Designing a minibinder against a tail fiber assembly protein

Our target is a tail fiber assembly protein from Enterobacteriaceae, or possibly one domain of it. The site we care about combines a helical face with a neighbouring loop rich in proline.

Here is the target sequence: MKAPGDYPENTTPLAPATPFDKWNGSAWVTDENKLKAANIAENEFRKAQLRAQADSEIAWRQYAVDKGKATEEEADALIEWQDYRLDLMRVDTINPVWPTPPVSQTS

And here is our starting design, a minibinder of 75 residues: SSKEAEKFLEKAYKEFEKYADDPEKLKKLAKALKKYMKKNKKLSKDNKEKFKALIFLVEVQIEFLESKEAAKAAQ

The two are predicted to dock like this:
């Protein structure tokens, strides 16, 4: 299977095969800059979404800890979600290495 | 608020996925995202980047669909 941007054998050269194709005067070819920019944009969106999820998991557990109502499991999970969020902040959206999230109870 | 912006983005991303083949609805989605940013000047840095990223993805998809339509019309 070829990556997005590859030209299927039986298609006309007049139509692009993927969103990341450009016309070079003779054929649709992969626009590597557009593909790279799209991948970075998708990684930035994913990073932002994962961070928002982590913030949600942190917020209610932090509240429970602050009120003295957290179970030991909830307090331990708070630390795990905080560590995960820190790891997310460090993800390079150009060449991402995604941390593994703690087990979510509410996502 | 930040939670309102996040809910808007989540809904918008689902619409992007749902309307991936409908350039007119994608154009409306891009316009709605830009309008939200213009009206909400106090978006967090994180949410601003999410809006920008989604607008880029939507506009790339619109360009793709329009290029396919132009190629079809030329045949």
């Amino acid at each position: 299977m070829k990556a997005p941007g590859d030209y299927p054998e039986n298609t006309t050269p007049l139509a692009p095969a993927t969103p990341f194709d450009k016309w070079n005067g003779s054929a649709w070819v992969t626009d590597e800059n557009k593909l790279k920019a799209a991948n970075i944009a998708e990684n930035e969106f994913r990073k932002a979404q994962l961070r928002a999820q982590a913030d949600s998991e942190i917020a209610w557990r932090q509240y429970a800890v602050d009120k003295g109502k957290a179970t030991e499991e909830e307090a331990d999970a708070l630390i795990e979600w905080q560590d995960y969020r820190l790891d997310l902040m460090r993800v390079d959206t150009i060449n991402p290495v995604w941390p593994t999230p703690p087990v979510s109870q509410t996502s | 608020s930040s939670k309102e912006a996040e809910k808007f983005l989540e809904k918008a991303y689902k619409e992007f996925e749902k309307y991936a083949d409908d350039p007119e609805k994608l154009k409306k989605l891009a316009k709605a995202l830009k309008k939200y940013m213009k009206k909400n000047k106090k978006l967090s840095k994180d949410n601003k980047e999410k809006f920008k990223a989604l607008i880029f993805l939507v506009e790339v998809q619109i360009e793709f669909l329009e290029s396919k339509e132009a190629a079809k019309a030329a045949q």

Along the target's helical face, the small alanines A37, A38, A41 and A48 and the aromatic F45 lie among polar residues, including K34, E42, E44, Q49 and R51. The loop contributes the stretch from T12 to F20. At the start, the binder's third helix spans both regions, while its first helix touches target F45.

We will follow a ranked series of variants, each made by one substitution in the best design so far. Every structure and outcome here comes from computation, and none reflects a measured affinity.

1. We begin with L54→W, in the binder's third helix, where the leucine rests against target F45. The verdict on this variant is a predicted loss of binding. It cannot be placed on the target with confidence, so we have no new contacts to inspect. Tryptophan may simply be too bulky for the space beside F45. We keep the leucine.

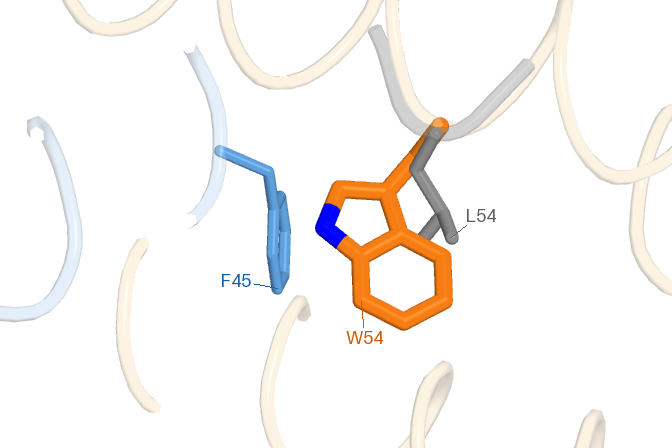
Binder substitution L54→W beside target F45, with the old side chain in gray, the new one in orange and the target in blue. Only one of the repeated predictions is pictured each time, with dashes for its possible hydrogen bonds; some don't hold up in repeat predictions, and the text doesn't count them.

2. Now take E10→F, in the first helix, where the glutamate has no steady partner on the target. Swapped into the best design so far, it boosts predicted binding. The new ring lies against target Q49, and binder L9 now reaches target F45, although binder K50 loses its packing with F45 and A48. The likely gain is that the first helix buries more surface. We carry F10 forward.

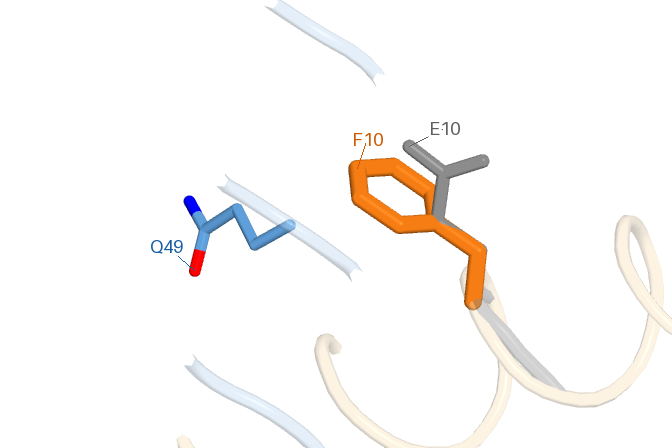
Binder substitution E10→F, with target Q49.

3. E49→T replaces a third-helix glutamate that began near the like charge of target E44 but now makes no lasting contact. At a glance, the prediction is that it hurts binding. Threonine finds no partner either, and farther along the helix, binder S67 loses touch with target W28. The local contacts don't explain this result, though threonine is generally less comfortable in a helix than glutamate. E49 stays.

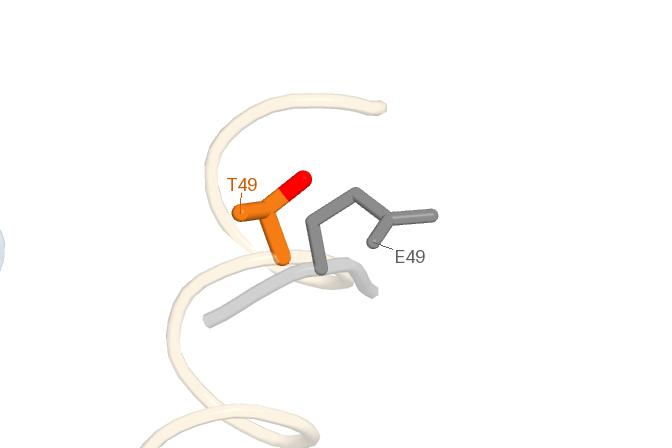
Binder substitution E49→T, with no target residue near enough to be drawn.

4. With V60→F we enlarge a third-helix valine that nestles against target P19, F20 and K34. Computation places this design far below the best design so far. No reliable bound arrangement emerges. The valine sits where the target's loop meets its helix, and that junction probably has no room for an aromatic ring. We retain V60.

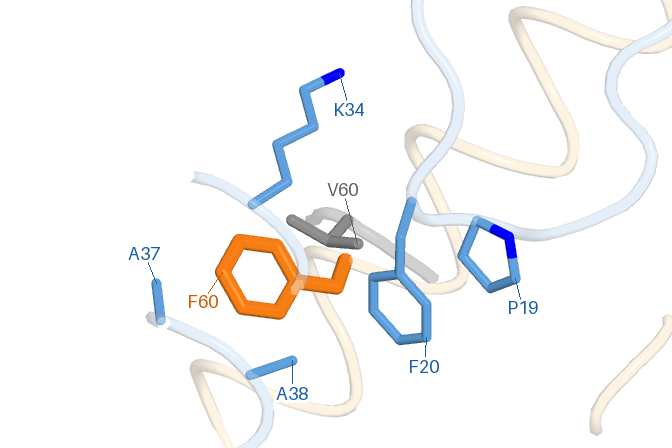
Binder substitution V60→F, among target P19, F20, K34, A37 and A38.

5. Let's move to the binder's C-terminal residue, a loop glutamine with no regular target contact, and make Q75→I. The result: a worse predicted binder. The isoleucine only grazes target E9 and T12, which offers no clear explanation. Perhaps it adds hydrophobic surface that stays mostly exposed. We leave the glutamine in place.

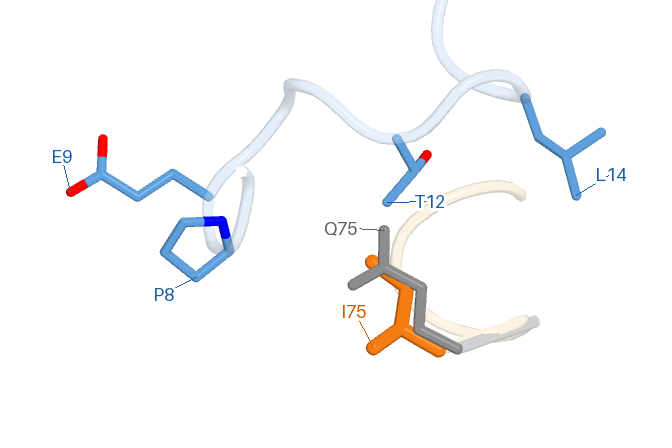
Binder substitution Q75→I, with target P8, E9, T12 and L14.

6. Our next entry is F64→H. This third-helix phenylalanine lies across the target loop, on P16, A17, T18 and P19. The predicted verdict is a severely impaired binder, and the modelled complex is too uncertain to read. Prolines often stack well against aromatic faces, and the smaller, more polar ring of histidine may cover this patch poorly. F64 remains.

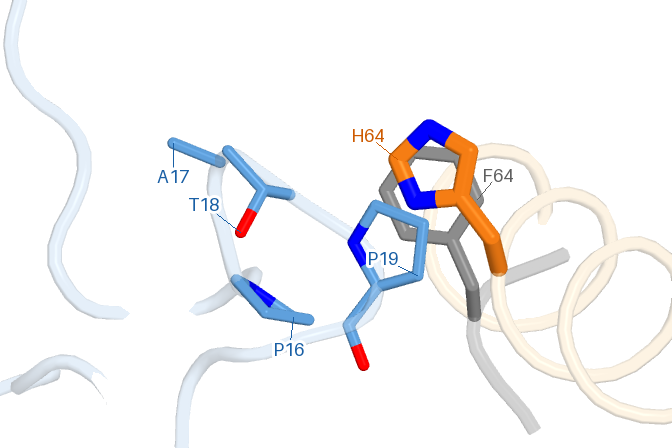
Binder substitution F64→H, over target P16, A17, T18 and P19.

7. Back in the first helix, F16→K replaces a phenylalanine that doesn't consistently touch the target. Introduced into the best design so far, it is predicted to strengthen binding. The lysine forms a salt bridge with target E42. Binder Y13 also gains a hydrogen bond to E42, and binder F10 extends onto target A48 and A52. Plausibly, pairing these charges settles the whole first helix against the target. We carry K16 forward alongside F10.

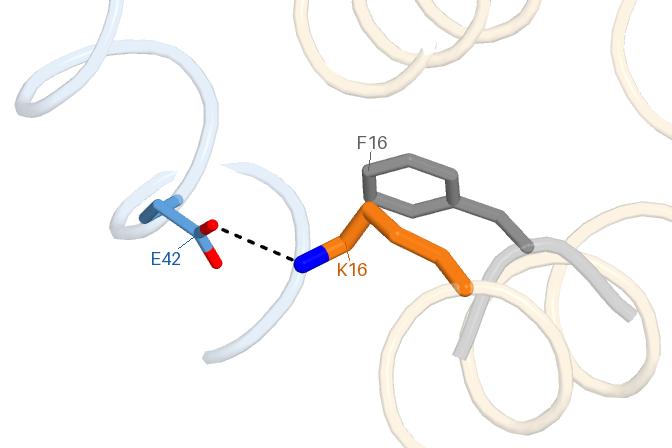
Binder substitution F16→K, with target E42.

8. L57→K puts a lysine in the middle of the third helix, where leucine covers target A38, A41 and E42. In brief, it seems to hurt predicted binding badly. We get no trustworthy placement of the binder. Although E42 offers an opposite charge, the alanines are nonpolar, and burying a charge against them probably costs more than any pairing could repay. We stay with L57.

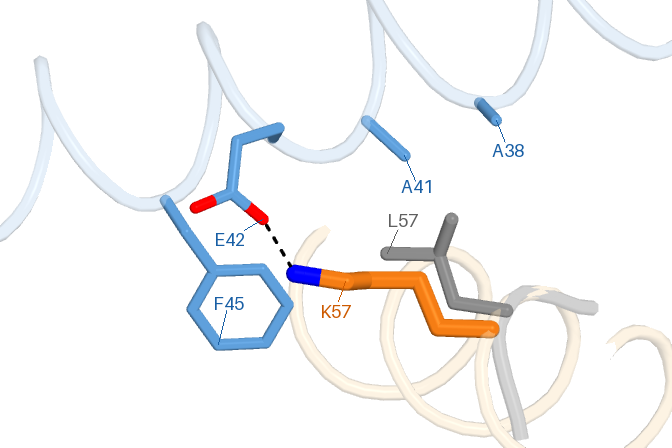
Binder substitution L57→K, facing target A38, A41, E42 and F45.

9. L54→M gives us a flexible, unbranched side chain in place of the binder leucine that meets target F45. Its predicted binding ranks below that of the best design so far. Methionine still touches F45, and binder K50 and A53 now do too, but binder E17 comes close to the like charge of target E42. That repulsion, or a less snug fit, may outweigh the added contacts. Leucine stays.

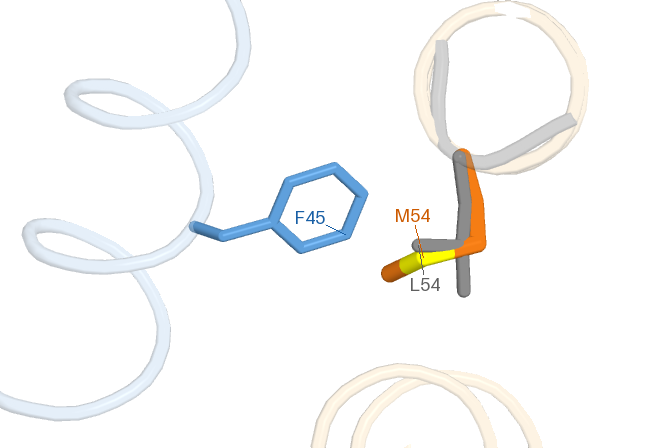
Binder substitution L54→M, beside target F45.

10. Consider Y13→N, in the first helix. The tyrosine makes a hydrogen bond to target E42 and leans on E42, F45 and Q49. The prediction: a far worse binder. Asparagine keeps only the contact with F45, and binder F10 comes away from target A48 and A52. A short amide apparently cannot supply both the reach of the hydroxyl and the surface of the ring. We keep Y13.

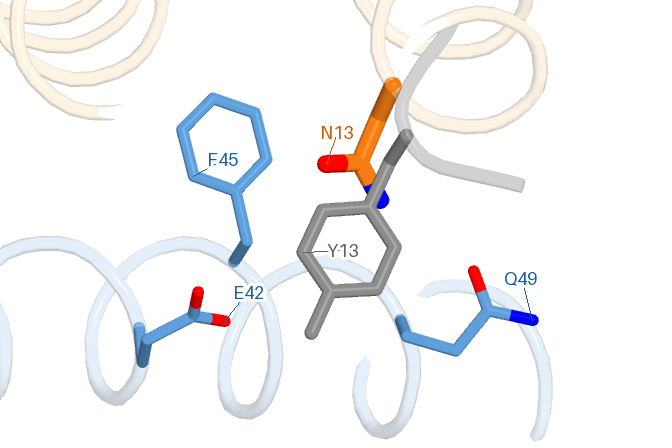
Binder substitution Y13→N, with target E42, F45 and Q49.

11. For F64→L we return to the binder ring that covers target P16 through P19. The verdict here is a large drop in expected binding, with no dependable structure for the complex. Since leucine is also nonpolar, hydrophobicity alone seems insufficient, and the loop may need a broad, flat face. We set this design aside.

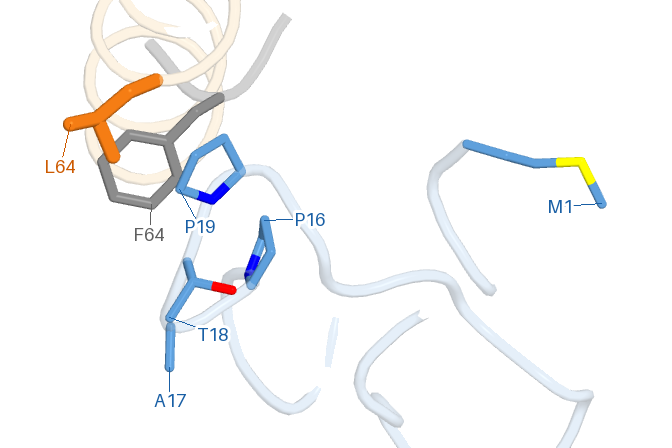
Binder substitution F64→L, with target M1, P16, A17, T18 and P19.

12. F64→W offers a larger aromatic ring to those same target residues, P16 through P19. Placed in the best design so far, it sharply impairs modelled binding. Tryptophan touches T18 and P19 but gives up P16 and A17. Binder V60 also loses target F20, and binder K68 loses P16. Taken with histidine and leucine, this suggests that phenylalanine's size, flatness and nonpolar character all matter, so it stays.

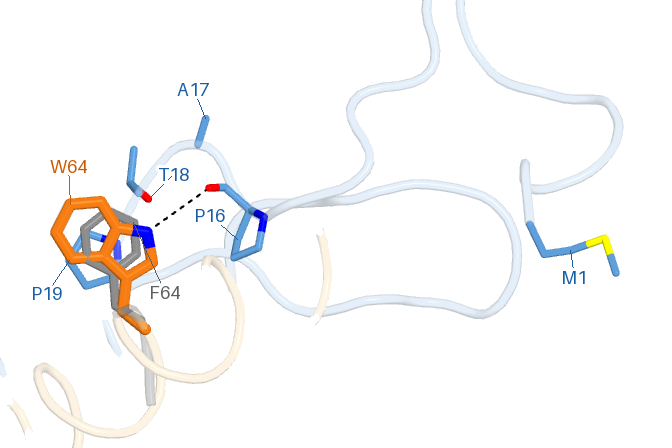
Binder substitution F64→W, with target M1 and P16 through P19.

13. We come back to L54→W, now in a binder carrying F10 and K16, with the leucine still against target F45. The short answer is that it seems to hurt predicted binding a great deal. Again the binder has no convincing position on the target. Crowding remains the likely reason, and the first-helix substitutions don't appear to relieve it. L54 is retained.

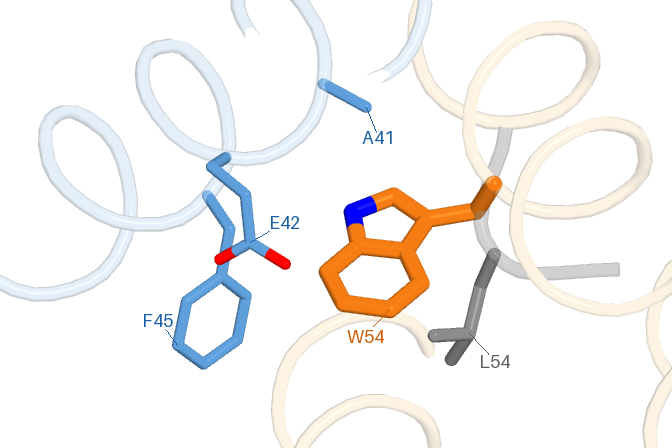
Binder substitution L54→W, with target A41, E42 and F45.

14. F56→M changes a third-helix phenylalanine that spreads over target K34, A37 and A38. The calculation puts this design far beneath the best design so far. Methionine holds the alanines but loses K34, and new contacts from binder L57 to target F45 and binder A71 to target L14 don't compensate. A rigid ring probably covers this shallow surface better than a slender chain. We keep F56.

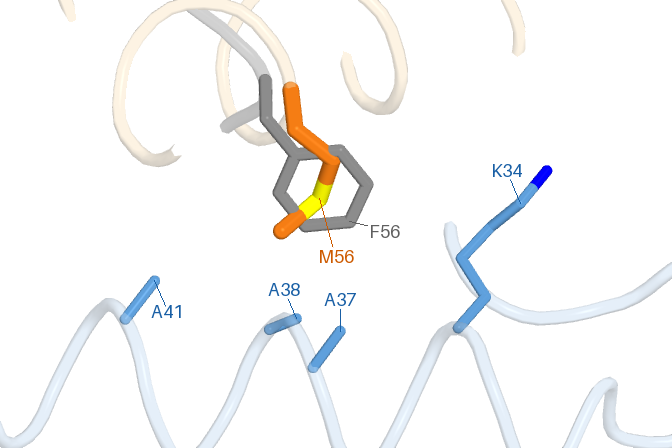
Binder substitution F56→M, with target K34, A37, A38 and A41.

15. In K50→L we replace a third-helix lysine that only brushes target F45 and A48. The outcome: a better predicted binder. Leucine sits against target E44, F45 and A48. A compact nonpolar side chain likely suits this largely hydrophobic patch better than a long one with a charged tip. We carry L50 forward with F10 and K16.

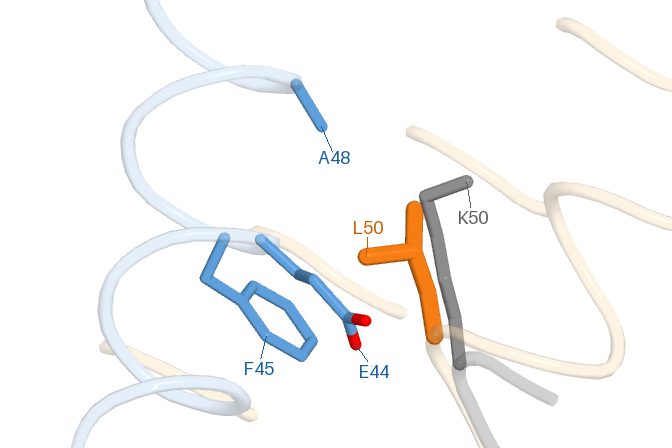
Binder substitution K50→L, with target E44, F45 and A48.

16. Next is L9→F, at a first-helix leucine in contact with target F45. The computed verdict is an impaired binder. Phenylalanine keeps that contact, and binder A53 and L57 also reach F45, so the contacts alone don't account for the decline. The larger ring might disturb how the binder's own helices fit together. We stay with L9.

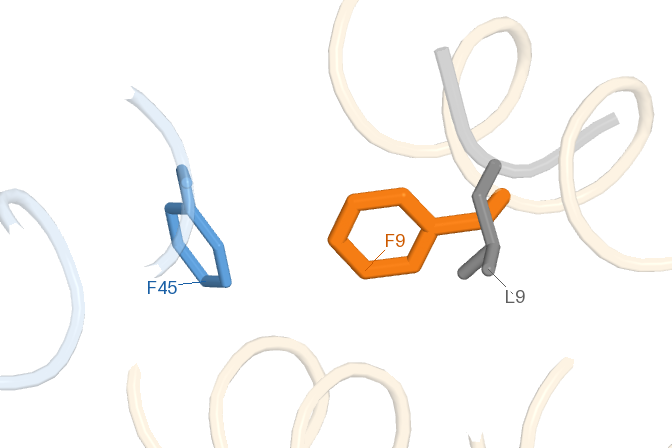
Binder substitution L9→F, beside target F45.

17. L54→Y brings a tyrosine to the spot where binder leucine meets target F45. Swapped into the best design so far, it weakens predicted binding. The tyrosine touches F45, as binder F10 now does. But binder L9 loses F45, Y13 stops packing against target E42, and K16 loses its salt bridge. The extra bulk seems to displace the first helix, in keeping with what we suspect for tryptophan. Leucine stays.

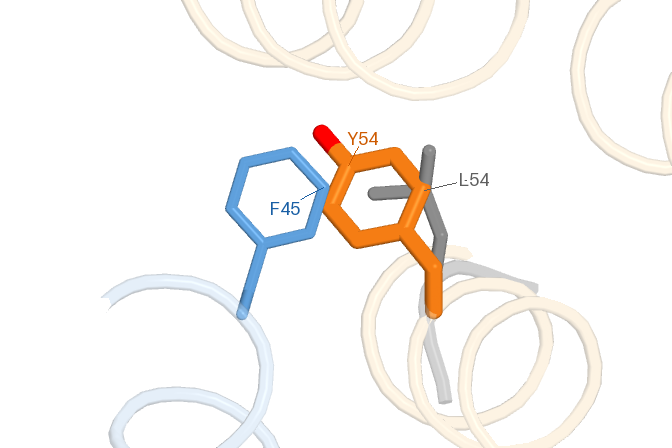
Binder substitution L54→Y, beside target F45.

18. A71→W enlarges an alanine near the end of the third helix, resting on target L14 and A15. On a quick reading, the prediction is neutral for binding. Tryptophan forms hydrogen bonds to the backbone of target P13 and L14, and lies against P13 through P16, W23 and W28. Meanwhile binder V60 loses target F20, and binder S67 loses P16. The gains and losses may roughly cancel, and we keep A71.

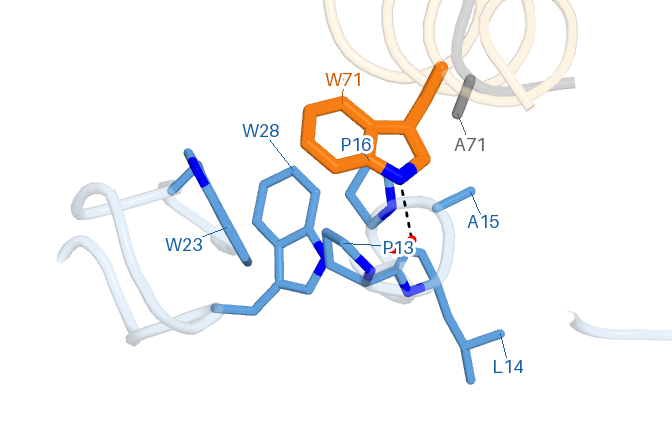
Binder substitution A71→W, with target P13, L14, A15, P16, W23 and W28.

The best design overall therefore combines E10→F, F16→K and K50→L. It ranks far above the start in predicted binding, and its interface is modelled with confidence.

Here is its sequence: SSKEAEKFLFKAYKEKEKYADDPEKLKKLAKALKKYMKKNKKLSKDNKELFKALIFLVEVQIEFLESKEAAKAAQ

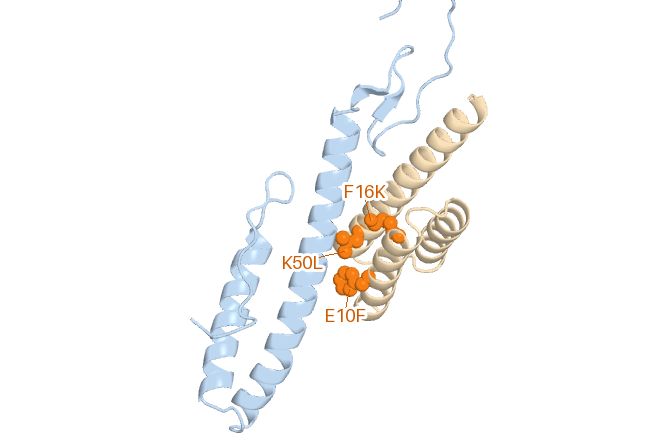
The whole final complex, with the target in pale blue, the binder in pale orange and the substituted side chains F10, K16 and L50 as orange spheres.

So what does this target want from a binder? Along the binder's third helix, the predictions favor nonpolar side chains of closely matched size. That means phenylalanine at 64 for the target's proline-rich loop, a small valine at 60 where loop meets helix, and phenylalanine at 56 and leucine at 57 over the target's alanines. Around target F45, they favor leucines at binder positions 9, 50 and 54.

On the first helix, they favor phenylalanine at 10 against target A48, Q49 and A52, with tyrosine at 13 and lysine at 16 both engaging target E42. The final model also has salt bridges from binder E6 to target R51 and binder E63 to target K34, though no substitution tests them.

The predictions argue against extra bulk at binder positions 9, 54 and 60, a lysine at 57, methionine at 54 or 56, and a short side chain at 13. They also disfavor every replacement tried for F64 and, for less clear reasons, threonine at 49 and isoleucine at 75. Added contacts alone are no guarantee of a higher rank. The favored substitutions give a loosely engaged position a suitable partner while leaving the closely fitted residues as they are.